The starting design is a nanobody that sits against a helical stretch and nearby loops of a cytosolic fatty-acid binding protein domain-containing protein from Pristionchus. All structures and binding effects described here, however plausible, are computed rather than measured.

Target sequence: MADQFVGKWNNTTSENFDAYLKEVGVGMVTRTVASKLKPTLTFEINGEEWTMTSISTFKTHVTKFKLGEELEMTTIDGRHVTSKFELEGAKLVQTEKGKSGGKDSRIERSVSGSTLTIISECNGVKSTRVYEKA

Starting nanobody: QVQLVESGGGVVQPGRSLRLSCAASGFTLGLYTMGWYRQAPGKQRELVASIMAGDGRKYYADSVKGRFTISRDNSKNTMYLQMNSLKPEDTAVYYCAKEPDPYDPNDEDVWGQGTQVTVSS

Here is the predicted structure of the unmutated complex.
Amino acid sequence: MADQFVGKWNNTTSENFDAYLKEVGVGMVTRTVASKLKPTLTFEINGEEWTMTSISTFKTHVTKFKLGEELEMTTIDGRHVTSKFELEGAKLVQTEKGKSGGKDSRIERSVSGSTLTIISECNGVKSTRVYEKA
Amino acid sequence: QVQLVESGGGVVQPGRSLRLSCAASGFTLGLYTMGWYRQAPGKQRELVASIMAGDGRKYYADSVKGRFTISRDNSKNTMYLQMNSLKPEDTAVYYCAKEPDPYDPNDEDVWGQGTQVTVSS
Repeated sequence: MADQFVGKWNNTTSENFDAYLKEVGVGMVTRTVASKLKPTLTFEINGEEWTMTSISTFKTHVTKFKLGEELEMTTIDGRHVTSKFELEGAKLVQTEKGKSGGKDSRIERSVSGSTLTIISECNGVKSTRVYEKA
Repeated sequence: QVQLVESGGGVVQPGRSLRLSCAASGFTLGLYTMGWYRQAPGKQRELVASIMAGDGRKYYADSVKGRFTISRDNSKNTMYLQMNSLKPEDTAVYYCAKEPDPYDPNDEDVWGQGTQVTVSS
């Protein structure tokens, strides 16, 4: 179940990501850059600790987390949030609670075969990004 | 009062260079993500280059990579765009822009008034 996420994933498509980033409060310059990137995403699990790494030509971002535990973090786009990662069935669900008046967001990650689908949502605005197993 | 003023535009022949300046007032430029945009007649405004707050990480549009260089001089509170090997398709009004601080709800995108660059033989 959790093992299906482990490995390296290459971004292939991105739908509505600029609109999602705008809704969560990301500025115009940053979301334009983000919308043009095709990052590689890597998951590792060691005991209870997950390591999620996003690598692009622009930035490397590492998130270390345990399921069910709240984590204060800075998102790859620069927002300060409290995140909680949980498994809902086979989906890895991240809830972000924005700090200092920031927006809340929900990110669902699911694997089907060699395809990883990430759906991000804020205030009804959804983005779908698809990755393929490297 | 937050303000951006572009300068350095003009008319040049293909293959020549120009350096645009974006002077900022009312805020510390190096603390914000900044960008250069351009808009040709009848076209949408497009990001040409950006420089990120803090570490100064840079991004360039594919159409200008290797020819344009973004930089900043924090002691002068000024951002620059060095444009080398100019082509007719670089003809546009060039704008500098300031991205808001995500933790200040009263902050907003700020644009300069623009400076015209015309590349023609």

Numbering is sequential along each chain, not by an antibody scheme. The binder's T33, Y37, L47, D109 and W111 gather around target M28, V29 and T32, while binder E99 hydrogen-bonds to the start of that helix. In CDR2, M52, R57 and Y59 cover target V33, K36, F58 and K59, and Y103 in CDR3 reaches target H80. Each variant is compared with the parent sequence, the best design up to that point.

## Glutamate at 59

Does Y59E weaken binding to the target? Yes, predicted binding is far weaker. The CDR2 tyrosine lies against target V33 and K36, and with glutamate no reliable pose emerges. A possible charge pair with the lysine apparently cannot replace the ring.

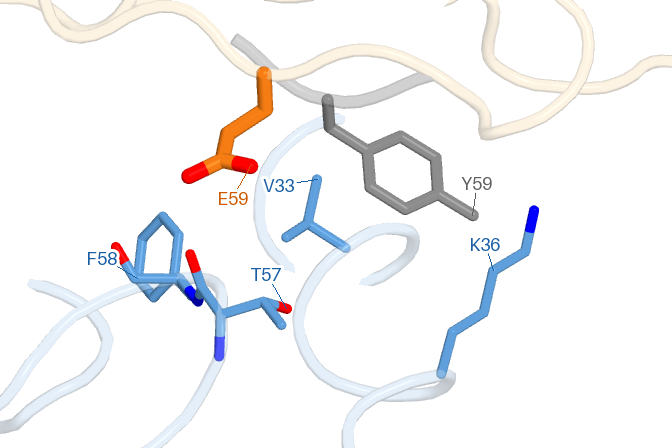
Y59E near target V33, K36 and F58, with the old side chain gray, the new one orange and target residues blue. Only one of the repeated predictions is pictured each time, with dashes for its possible hydrogen bonds; the text follows the consensus of the predictions, so the two can differ.

## Lysine at 59

How does Y59K affect the favorability of binding? It falls sharply in the model, and the binder has no dependable placement. Lysine lacks the ring that covers target V33 and may also repel target K36.

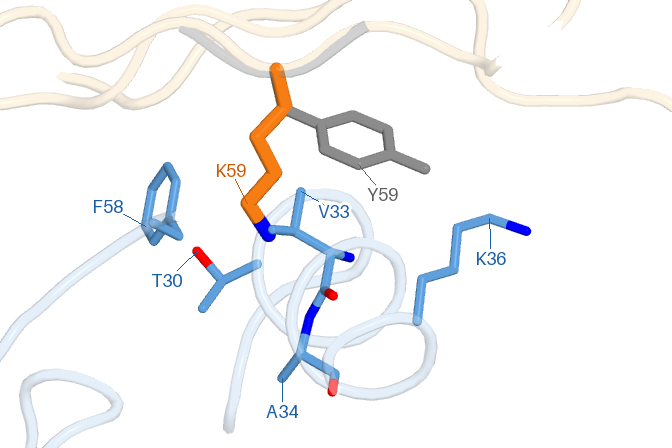
Y59K laid onto the parent's pose, near target V33, K36 and F58.

## Tyrosine at 109

True or false: D109Y would boost affinity. False; predicted affinity drops steeply. This CDR3 aspartate rests against target M28, and the variant cannot be placed with confidence. Either the added bulk or the lost charge could be responsible.

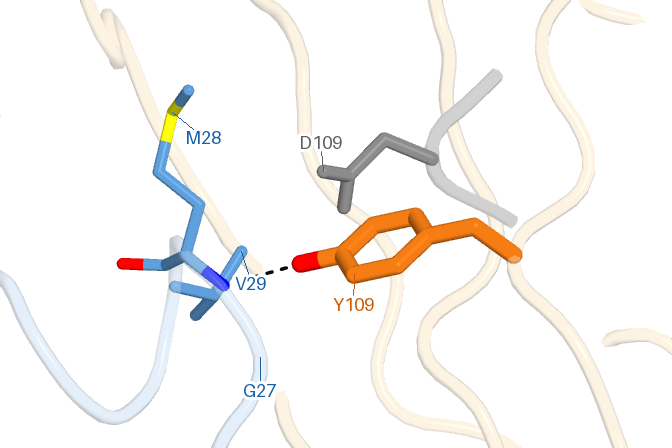
D109Y beside target G27, M28 and V29.

## Glutamate at 35

Does G35E make the nanobody a weaker binder? Yes, it is predicted to be much weaker. The CDR1 glycine only grazes target V29, and glutamate leaves the pose uncertain, probably by forcing a charged group into a tight, nonpolar space.

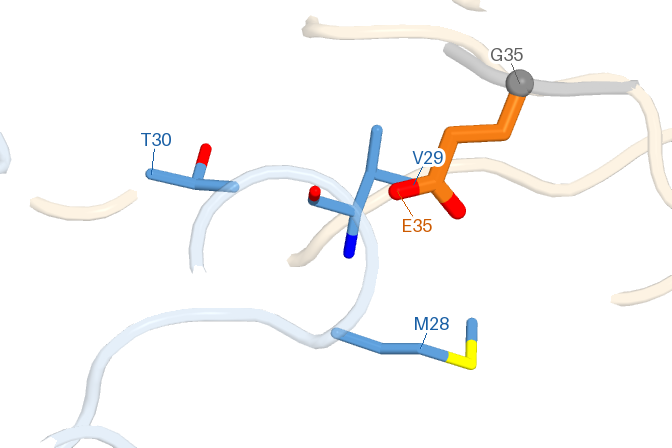
G35E laid onto the parent's pose, near target M28, V29 and T30.

## Arginine at 100

What does P100R do to the favorability of binding? It rises greatly in the model. The CDR3 proline scarcely reaches target G27, whereas arginine lies against it and hydrogen-bonds to the backbone of target G25. This hold on the loop seems to outweigh the contacts lost between binder Y37 and target M28, and between binder Y59 and target K36. P100R enters the parent sequence.

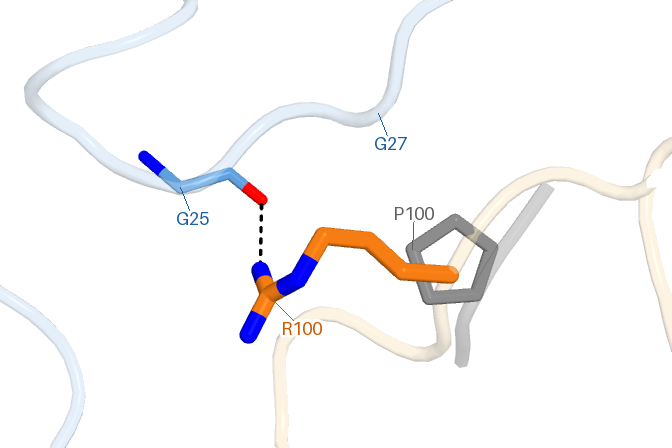
P100R beside target G25 and G27.

## Arginine at 50

True or false: S50R would raise affinity. False; computed affinity is far lower. The small CDR2 serine skims target V29 and V33, and arginine yields no trustworthy pose. A long, charged side chain probably fits poorly against these valines.

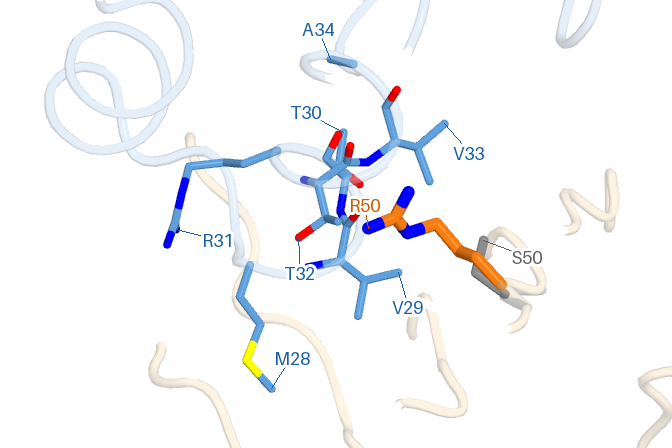
S50R laid onto the parent's pose, along target residues M28 to A34.

## Alanine at 35

Does G35A weaken binding? No, predicted binding is about the same. The added methyl turns glycine's marginal contact with target V29 into a fuller one, but brings no clear benefit, so the parent sequence keeps glycine.

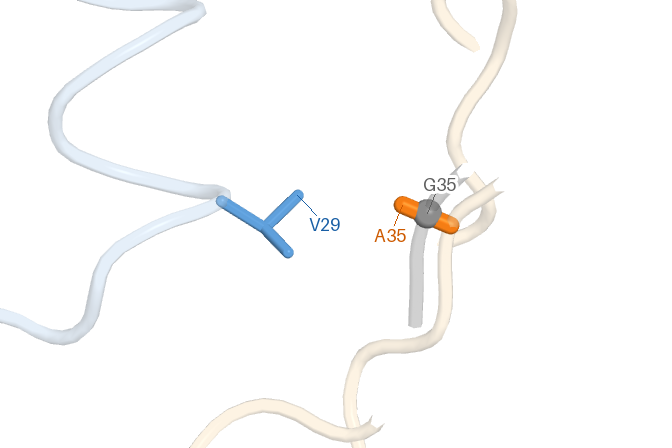
G35A beside target V29.

## Aspartate at 99

How is the favorability of binding affected by E99D? It is predicted to go up. This CDR3 residue keeps its hydrogen bonds to target V29 and T30 and adds one to the backbone of M28, though it loses packing against T30. The shorter side chain plausibly positions its negative charge better at the helix's first turn, where backbone NH groups lack partners.

Elsewhere, binder Y59 regains target K36 and binder P102 meets target G25 and R79, while binder R100 slips off target G27. E99D joins P100R in the parent sequence.

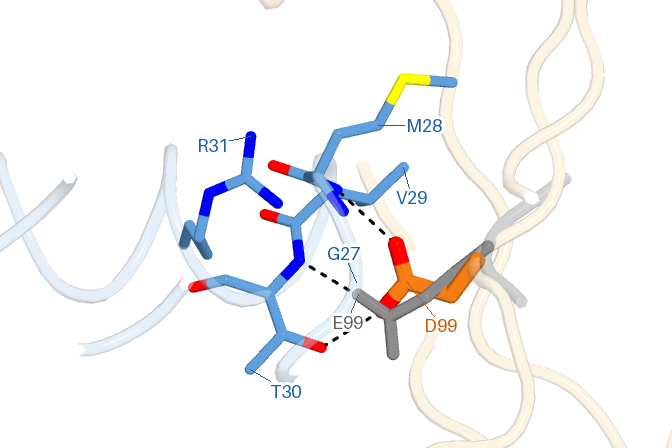
E99D beside target residues G27 to R31.

## Phenylalanine at 50

True or false: S50F would strengthen binding. False; modelled affinity goes down. The ring presses against target V29, V33 and F58 as serine does not, but binder Y37 loses a hydrogen bond to the backbone of target M28. The bulk may nudge the helix out of place.

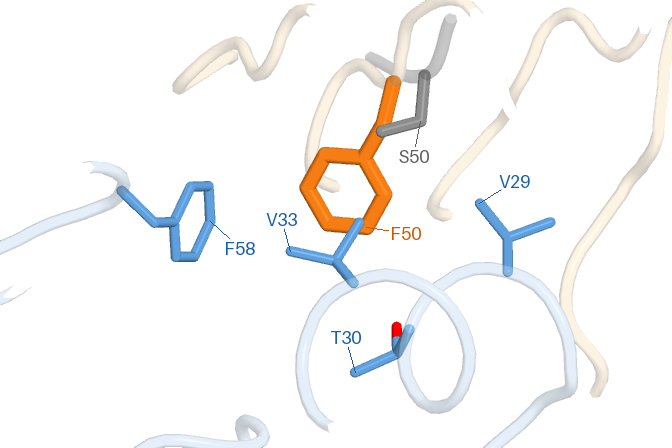
S50F among target V29, V33 and F58.

## Threonine at 99

Does D99T make for a weaker binder? Yes, a far weaker one by prediction. Threonine hydrogen-bonds to the backbone of target G27, M28 and V29, but gives up aspartate's bonds to target T30. A neutral hydroxyl probably caps the helix less well than a carboxylate.

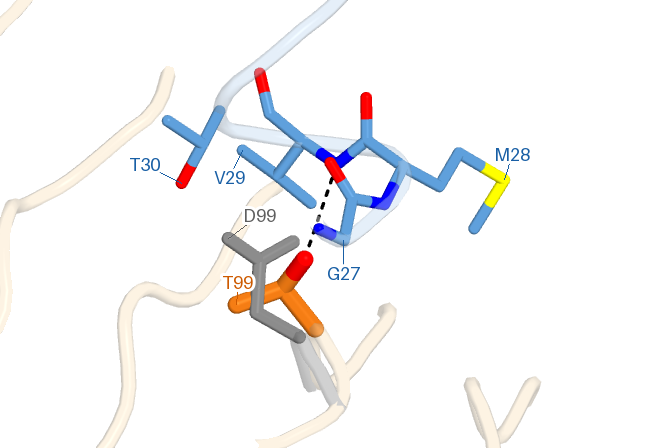
D99T beside target residues G27 to T30.

## Phenylalanine at 98

What happens to the favorability of binding with K98F? It declines in the model. This CDR3 position trades a faint contact with target M28 for one with V29, so the harm looks indirect. Binder Y37 now leans on target M28 but loses its hydrogen bond there, binder R100 loses its bond to target G25, and binder P102 leaves target R79.

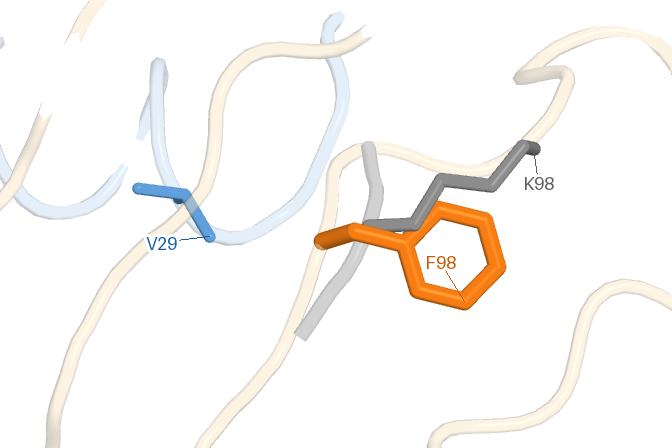
K98F near target V29.

## Leucine at 58

True or false: K58L would boost affinity. False; predicted affinity stays roughly level. Either side chain at this CDR2 position only brushes the target's F58. Binder M52 gains contact with target V33 to no evident effect, and the change is not kept.

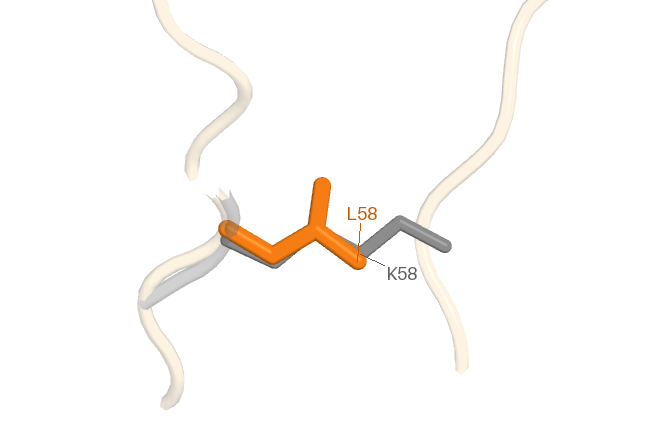
K58L, with no target residue close enough to be drawn.

## Phenylalanine at 35

Does G35F weaken the nanobody's binding? Yes, severely, according to the prediction. Glycine sits just within reach of target V29, and with phenylalanine no convincing complex forms. Since alanine is tolerated and glutamate is not, size is the likely limit.

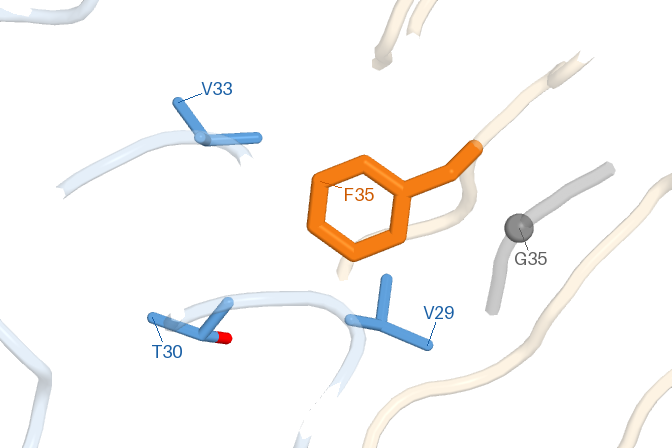
G35F near target V29, T30 and V33.

## Asparagine at 103

How does the favorability of binding respond to Y103N? It is computed to rise. Asparagine gives up tyrosine's contact with target K99, but stays against target R79 and H80, keeps the hydrogen bond to the H80 backbone and adds one to that of target G78. A compact amide, able both to donate and to accept, seems well suited to this strand. Binder R100 also replaces binder P102 in lying against target G25. Y103N is carried into the parent sequence.

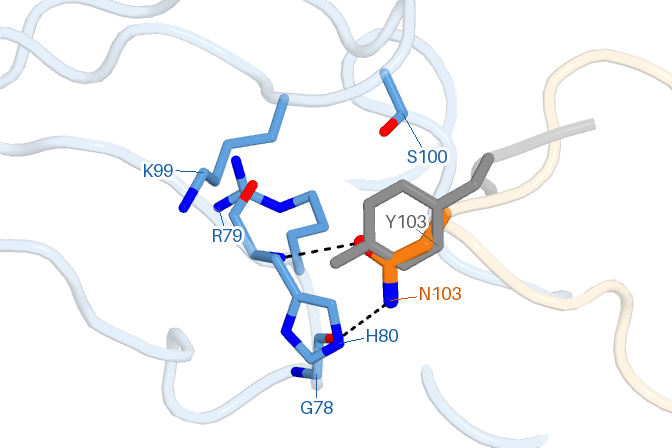
Y103N beside target G78, R79, H80 and K99.

## Tyrosine at 110

True or false: V110Y would increase affinity. False; expected affinity hardly moves. At this CDR3 position, valine and tyrosine alike make only glancing contact with target M28, so the ring appears to add little. Valine stays.

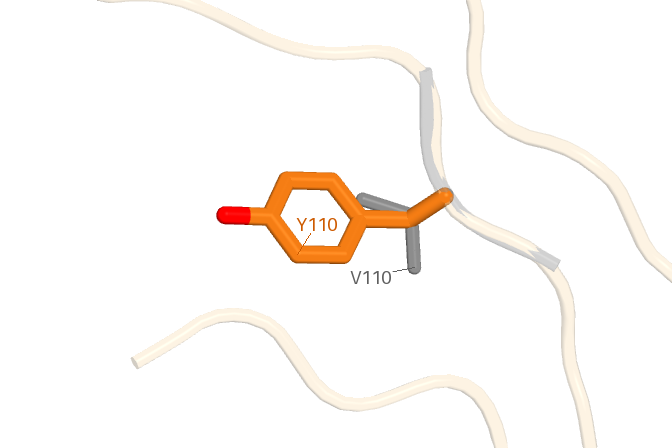
V110Y, with no target residue near enough to appear.

## What the target wants

The best design of the series is E99D+P100R+Y103N, which has a confidently modelled interface and is predicted to bind far better than the start.

Final nanobody: QVQLVESGGGVVQPGRSLRLSCAASGFTLGLYTMGWYRQAPGKQRELVASIMAGDGRKYYADSVKGRFTISRDNSKNTMYLQMNSLKPEDTAVYYCAKDRDPNDPNDEDVWGQGTQVTVSS

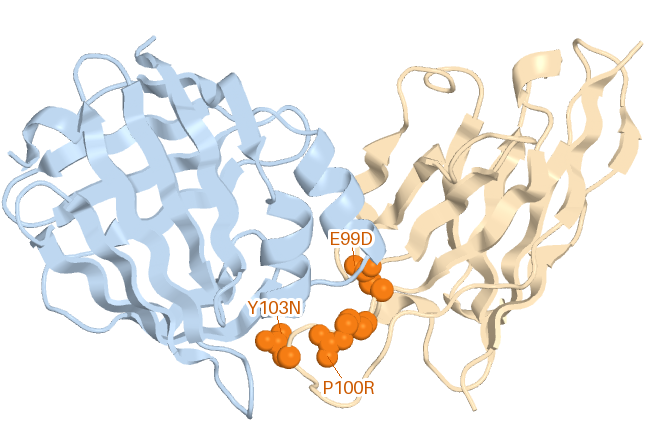
The final complex, with the target pale blue, the binder pale orange and the side chains of E99D+P100R+Y103N as orange spheres.

The predictions favor a CDR3 that hydrogen-bonds to the target's backbone. At binder position 99, facing the start of the helix, aspartate does better than glutamate and far better than threonine. Arginine at 100 holds the loop at target G25, and asparagine at 103 engages the strand at target G78 and H80. Binder D109 is worth keeping too: in the final model it bonds to the backbone of target M28 and forms a salt bridge with target R31.

Along the helix, the predictions favor tyrosine over either charged replacement at binder position 59, against target V33, K36 and F58. The binder's T33, Y37, L47 and W111 cover target M28, V29 and T32, and its M52 and R57 meet target F58, though no variant tests these positions.

The main things to avoid are large side chains at binder positions 35 and 50, whether charged or hydrophobic, and aromatic replacements at 98 and 109. The changes at peripheral binder positions 58 and 110 make little predicted difference. Extra nonpolar contact alone brings no computed gain here, while every favored change adds a hydrogen bond to the target's backbone.